Target, the Hpt domain of a protein from a Chitinophagaceae bacterium: MMGTLEKLYDLTMVETISGGDMGFITKMVQLFNDTMPKNLTDLQEALKAENWEMVGKHAHKMKSTIDSMGITALKDDIRAIEHGGKNKSNVESIPALVDNVANVLGQCISQLKKDFNL

Starting minibinder, 91 residues: SKEEEYVRYIIVAIDQLITAFESGPLAPNGPEIIRVLKKLLSMVKKGAPPDDLQKTANEIVELAKGVPEVEIFLRVLKKNIKKLKEVVENQ

Computed backbone of the complex, before any changes:
């Protein structure tokens, strides 16, 4: 048996916000899994088009949800993508950052599907 | 601080509501609800009095009345604004 994989998400903030209401927590997880794949695709398409304004905007939108879901592995990467897109700075680093975001988000979605029977 | 924590929690709840209404057609007045949610978000970030936050949140609740997909998010938003008000008033 594979050892327990480290959770890539931490729902402590969501639990505190909701007072432990499992209805809220489940809805938030469902919303994350339902919306984040499209957000990621939109970010990747903006990057492919070298549309730095839209790279920044998509990263900005994703940042709030990444933070609230406690995906701390992506905290710095999503901010670097956002700031790099908005300021058109360090743009050569953005493709690797987006690849890491895609990889970690894919794993988070898989973990959440298993943990919440989605 | 407790005040800063509740401000953060309110912002998260608003962001979830905006995301929910942006992700699909939950109600015909979704665009108006999003506009008032963005107004509330701005008010929170600027440190508006909790009574003003409460009034605007109540407006959102009325606009979104009968949208079951977001009822739990709205309830949590109001609860955290009430908690912020209690913290501010007990200083």
């Amino acid at each position: 048996m594979m050892g327990t994989l480290e959770k890539l998400y931490d729902l402590t903030m969501v639990e505190t916000i909701s007072g432990g209401d499992m209805g809220f927590i489940t809805k938030m997880v469902q919303l994350f899994n339902d919306t984040m794949p499209k957000n990621l695709t939109d970010l990747q398409e903006a990057l492919k088009a070298e549309n730095w304004e839209m790279v920044g905007k998509h990263a900005h939108k994703m940042k709030s949800t990444i933070d609230s879901m406690g995906i701390t592995a992506l905290k710095d990467d999503i901010r670097a993508i956002e700031h790099g897109g908005k300021n058109k700075s360090n743009v050569e680093s953005i493709p690797a950052l987006v690849d890491n975001v895609a990889n970690v988000l894919g794993q988070c979605i898989s973990q959440l599907k298993k943990d919440f029977n989605l | 601080s407790k005040e800063e924590e509740y401000v953060r929690y309110i912002i998260v709840a608003i962001d979830q509501l905006i995301t929910a209404f942006e992700s699909g057609p939950l109600a015909p007045n979704g665009p108006e609800i999003i506009r008032v949610l963005k107004k509330l978000l701005s008010m929170v970030k600027k440190g508006a009095p909790p009574d003003d936050l409460q009034k605007t949140a109540n407006e959102i609740v009325e606009l979104a009345k009968g949208v079951p997909e977001v009822e739990i998010f709205l309830r949590v938003l109001k609860k955290n604004i009430k908690k912020l008000k209690e913290v501010v008033e007990n200083q």

The site was a mostly helical target surface, with hydrophobic I17, F24, M28 and L31 accompanied by polar D21, K27, K61 and S64. The binder lay against it with helices 1 and 4. All structures and effects here came from calculation, and none was measured in the lab. Each mutant was built on and compared with the incumbent, the best design so far, and replacements always refer to the binder.

## Mutant 1: Y9L and D15L

In helix 1, Y9 rested on target T16 and I17, and D15 hydrogen-bonded to target S64. Predicted affinity was far lower for the double mutant. L9 reached only I17, L15 merely grazed S64, and binder V12 and V76 lost touch with target I17 and S18, respectively. Either replacement could have been responsible.

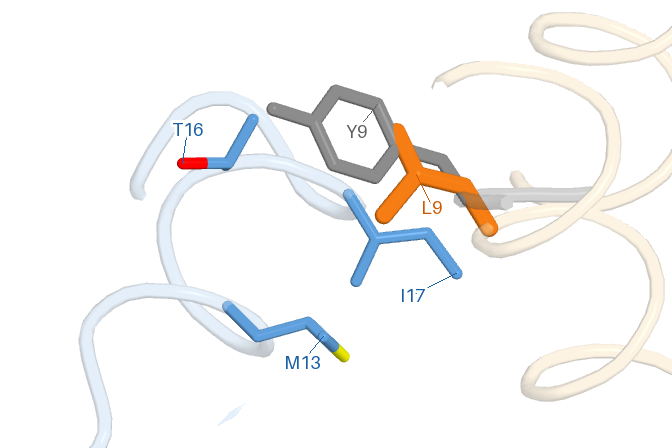
Y9L beside target M13, T16 and I17, with the old side chain gray, the new one orange and target residues blue. Throughout, dashed lines are the polar contacts of just the one model drawn; the text follows the consensus of the predictions, so the two can differ.

## Mutant 2: Y9L

Here only the tyrosine lying on target T16 and I17 was replaced. The result was a large predicted loss. Leucine still touched both residues, so the broad aromatic ring probably covered them in a way a smaller aliphatic group could not.

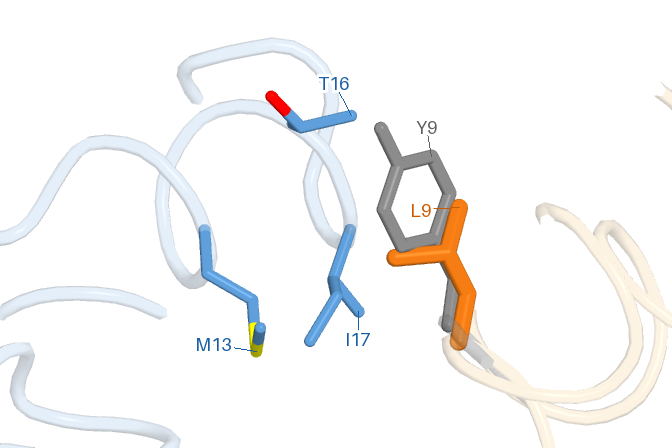
Y9L with target M13, T16 and I17.

## Mutant 3: D15E

The acid bonded to target S64 was lengthened by one methylene. The calculation was indifferent, and the incumbent stayed. E15 kept the hydrogen bond, suggesting that either carboxylate could reach the serine hydroxyl.

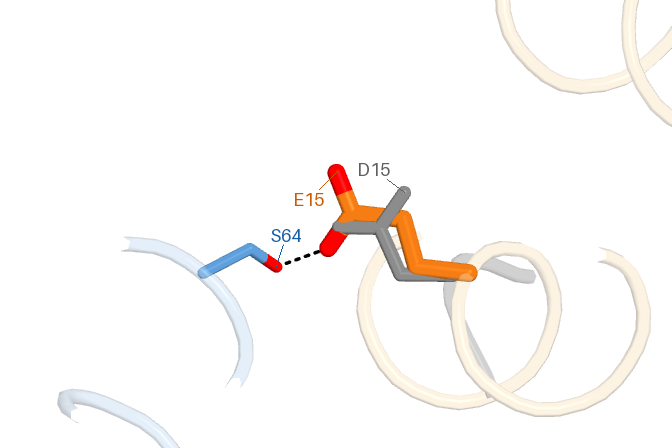
D15E and target S64.

## Mutant 4: E69D and I72L

Loop residue E69 only brushed target K27, while I72 in helix 4 sat against target G23, F24 and K27. The pair was disfavored by the calculation. D69 formed a salt bridge with K27, but L72 retained only G23. The lost packing may have outweighed the new charge pair, though neither replacement was tested alone.

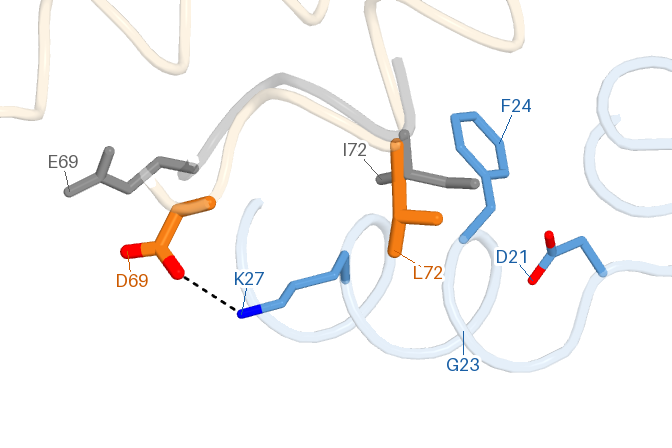
I72L and E69D near target D21, G23, F24 and K27.

## Mutant 5: S23T

S23 in helix 1 made only glancing contact with target L31 and T35. Threonine was expected to reduce affinity. It settled against T35, but binder A20 and F73 both came away from L31, so the added methyl seems to have cost better contacts nearby.

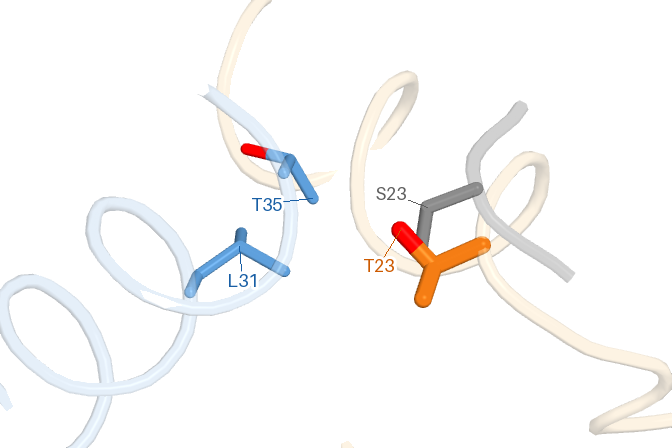
S23T beside target L31 and T35.

## Mutant 6: Q16M

Q16 in helix 1 lay across target M28 and L31. Methionine was predicted to be harmless, but offered no gain and was not kept. It touched the same residues, so a long, flexible side chain apparently sufficed, with or without a polar tip.

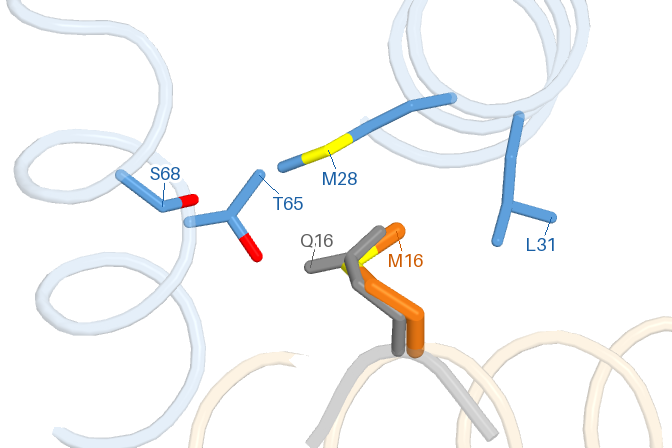
Q16M among target M28, L31, T65 and S68.

## Mutant 7: A20E

The methyl of A20 in helix 1 met target L31. Predicted affinity fell sharply with glutamate. Yet E20 kept that contact and formed a salt bridge with target K27, which also gained a backbone hydrogen bond with binder E69. These contacts did not explain the loss; one possibility is the cost of stripping water from a carboxylate beside leucine.

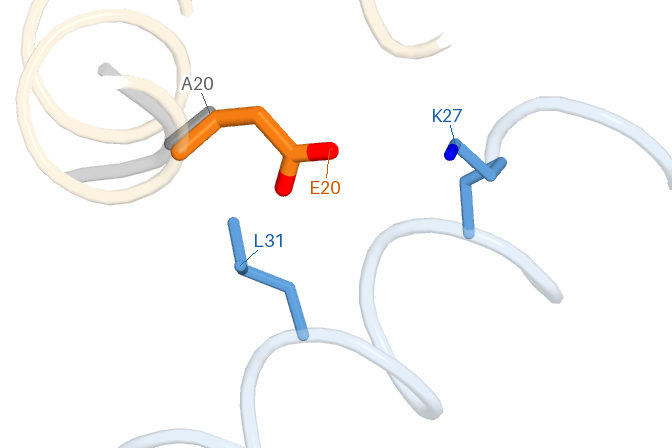
A20E with target K27 and L31.

## Mutant 8: D15T and T19M

D15 supplied the hydrogen bond to target S64, and T19, a turn further along helix 1, leaned on target L31 and T35. Together the replacements were predicted to be harmful. T15 scarcely reached S64, and M19 held T35 but not L31. Either lost interaction might have mattered.

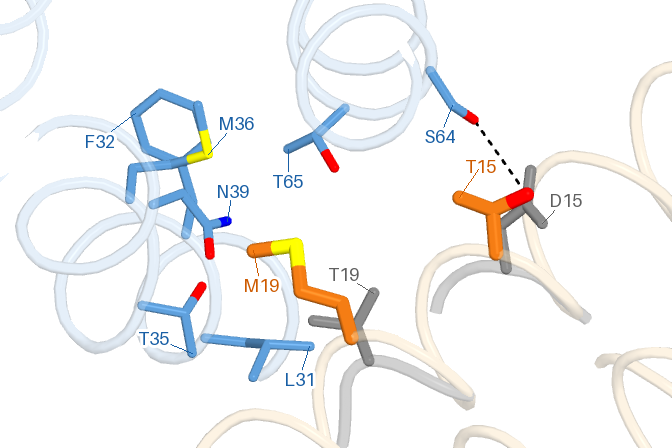
D15T and T19M facing target L31, T35, S64 and T65.

## Mutant 9: E22L

E22 in helix 1 formed a salt bridge with target K61. The calculation disfavored leucine. L22 found no stable partner, and a new contact between binder I72 and target D21 evidently did not make up for the missing charge pair.

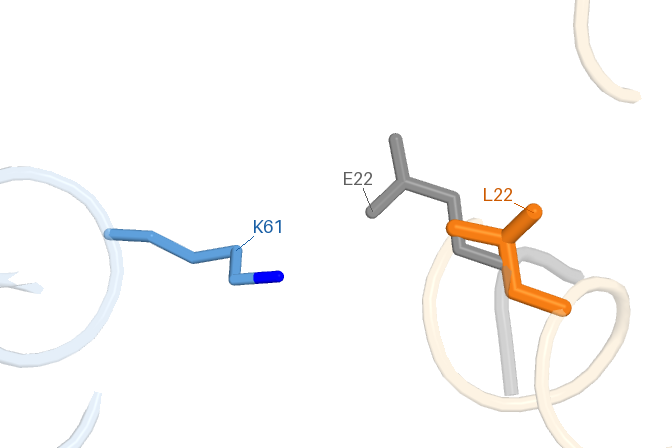
E22L and target K61.

## Mutant 10: F73V

From helix 4, F73 spanned target F24, K27, M28 and L31. With valine, predicted affinity was lower. V73 reached only F24, although binder E69 picked up a backbone hydrogen bond with K27. Valine was probably too small to cover this hydrophobic patch.

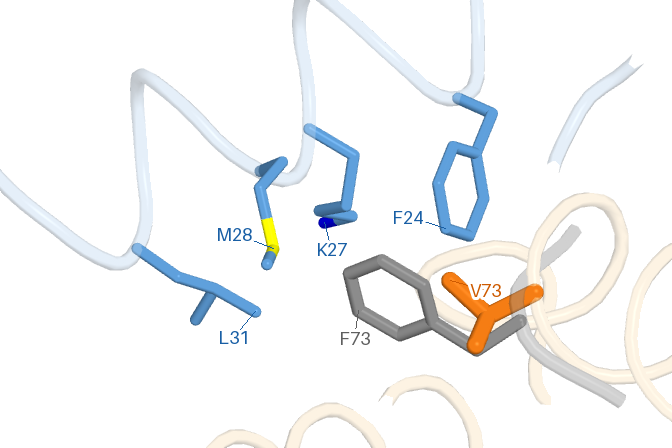
F73V against target F24, K27, M28 and L31.

## Mutant 11: T19M

The threonine on target L31 and T35 was now replaced alone. This gave a predicted loss, even though M19 kept both contacts and extended to target T65. Compact threonine may simply have fitted better than flexible methionine. The result also meant that mutant 8 could not be blamed specifically on D15T.

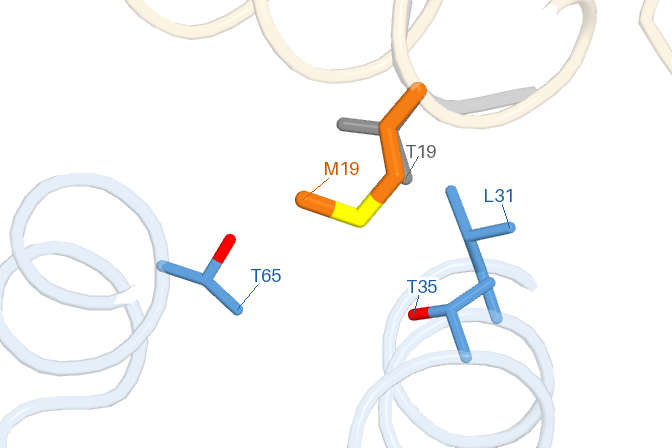
T19M with target L31, T35 and T65.

## Mutant 12: I34K and I72V

I34 in helix 2 had no lasting contact with the target, whereas I72 lay on target G23, F24 and K27. The combination was expected to enhance affinity and became the incumbent. K34 also stayed off the target, and V72 kept the isoleucine's partners. Valine preserves the β-branch that leucine lacked in mutant 4, which may suit this spot. Still, the contacts left the gain unexplained, and neither replacement could be credited separately.

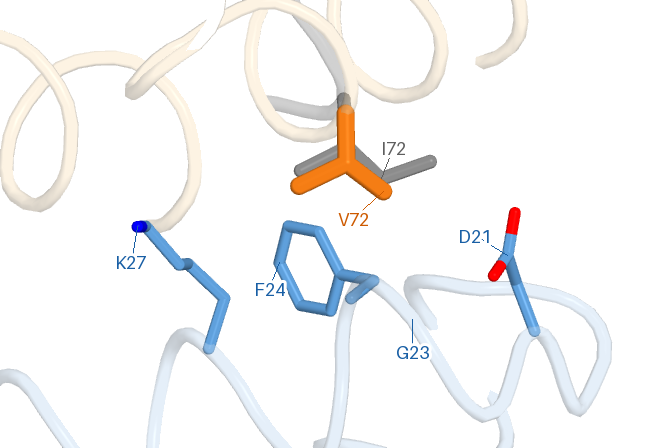
I72V near target D21, G23, F24 and K27.

## Mutant 13: V12L

In the new incumbent, V12 of helix 1 nestled against target I17 and M28. Leucine was strongly disfavored by the calculation. It kept both contacts and added target S68, so the likely trouble was fitting a larger, differently branched side chain into a snug space.

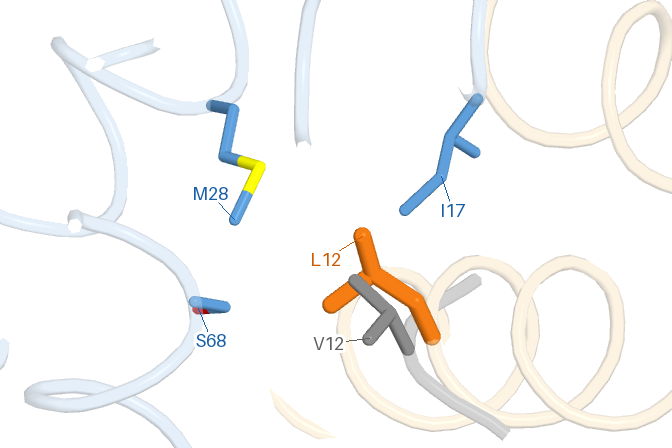
V12L among target I17, M28 and S68.

## Mutant 14: R75K

R75 in helix 4 paired with target D21. Predicted affinity was essentially unchanged with lysine, and arginine stayed. The salt bridge survived, suggesting that positive charge mattered more than the group carrying it.

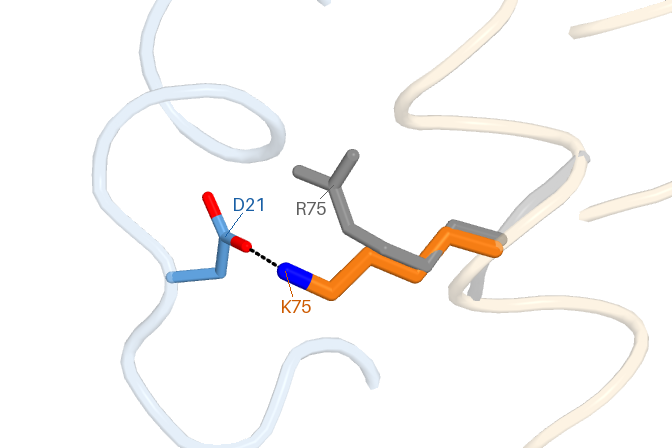
R75K and target D21.

## Mutant 15: K79M

K79 in helix 4 skimmed target S18 and G19. The replacement was predicted to be neutral and was not adopted. M79 made firmer contact with S18, but a small polar residue probably offered methionine little hydrophobic surface to bury.

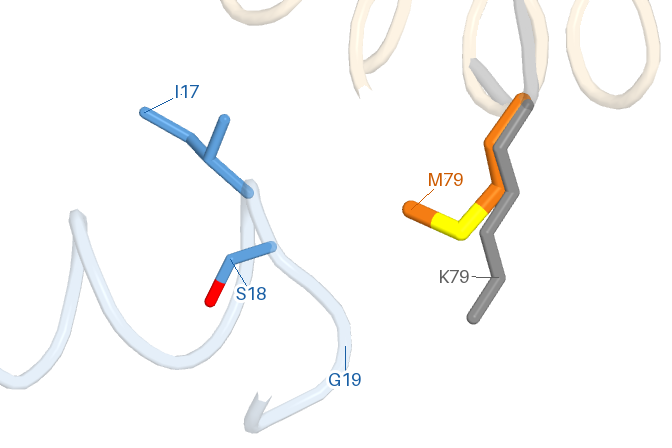
K79M beside target I17, S18 and G19.

## Mutant 16: R8L

R8 in helix 1 lay against target M13. Leucine brought neither a predicted gain nor a loss, so the incumbent stood. L8 hardly reached M13, implying that this contact contributed little.

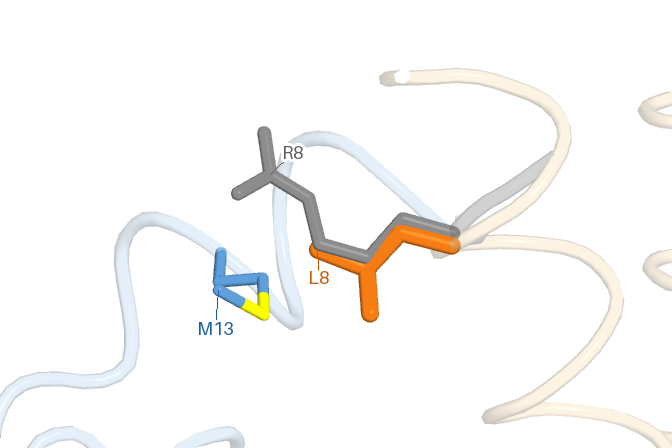
R8L and target M13.

## Mutant 17: A13V

Binder A13 in helix 1 had no persistent target contact. Predicted affinity was higher with valine, and the replacement was kept. V13 reached target F24, its extra methyl groups probably filling space that alanine had left empty beside the ring.

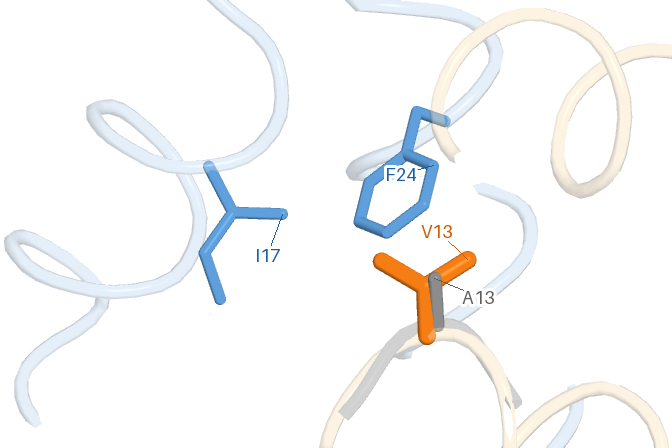
A13V near target I17 and F24.

## The resulting design

The best design carried A13V, I34K and I72V. Its predicted affinity was much higher than that of the start, and its interface was modelled with confidence.

Final sequence: SKEEEYVRYIIVVIDQLITAFESGPLAPNGPEIKRVLKKLLSMVKKGAPPDDLQKTANEIVELAKGVPEVEVFLRVLKKNIKKLKEVVENQ

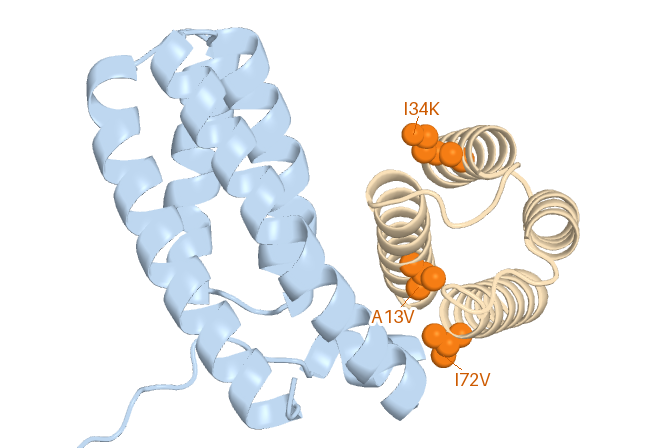
The final complex, with the target pale blue, the binder pale orange and side chains that differ from the start as orange spheres.

The predictions favored closely fitted hydrophobic cover for target I17, F24, M28 and L31. On the binder, that meant aromatics at 9 and 73, valines at 12 and 13, and compact residues at 19, 20 and 23. Position 16 accepted glutamine or methionine, while valine at 72 was favored in company with K34. Binder V76 on target I17, S18 and F24, and the N80 hydrogen bond to the target I17 backbone, were retained but never varied.

Among the polar contacts, the calculations favored an acid at binder 22 for target K61, and accepted either acid at 15 for target S64 and arginine or lysine at 75 for target D21. They argued against shrinking the aromatics or enlarging positions 12, 19, 20 and 23. Added contacts were no guarantee, since both mutants that gained a salt bridge to target K27 had lower predicted affinity.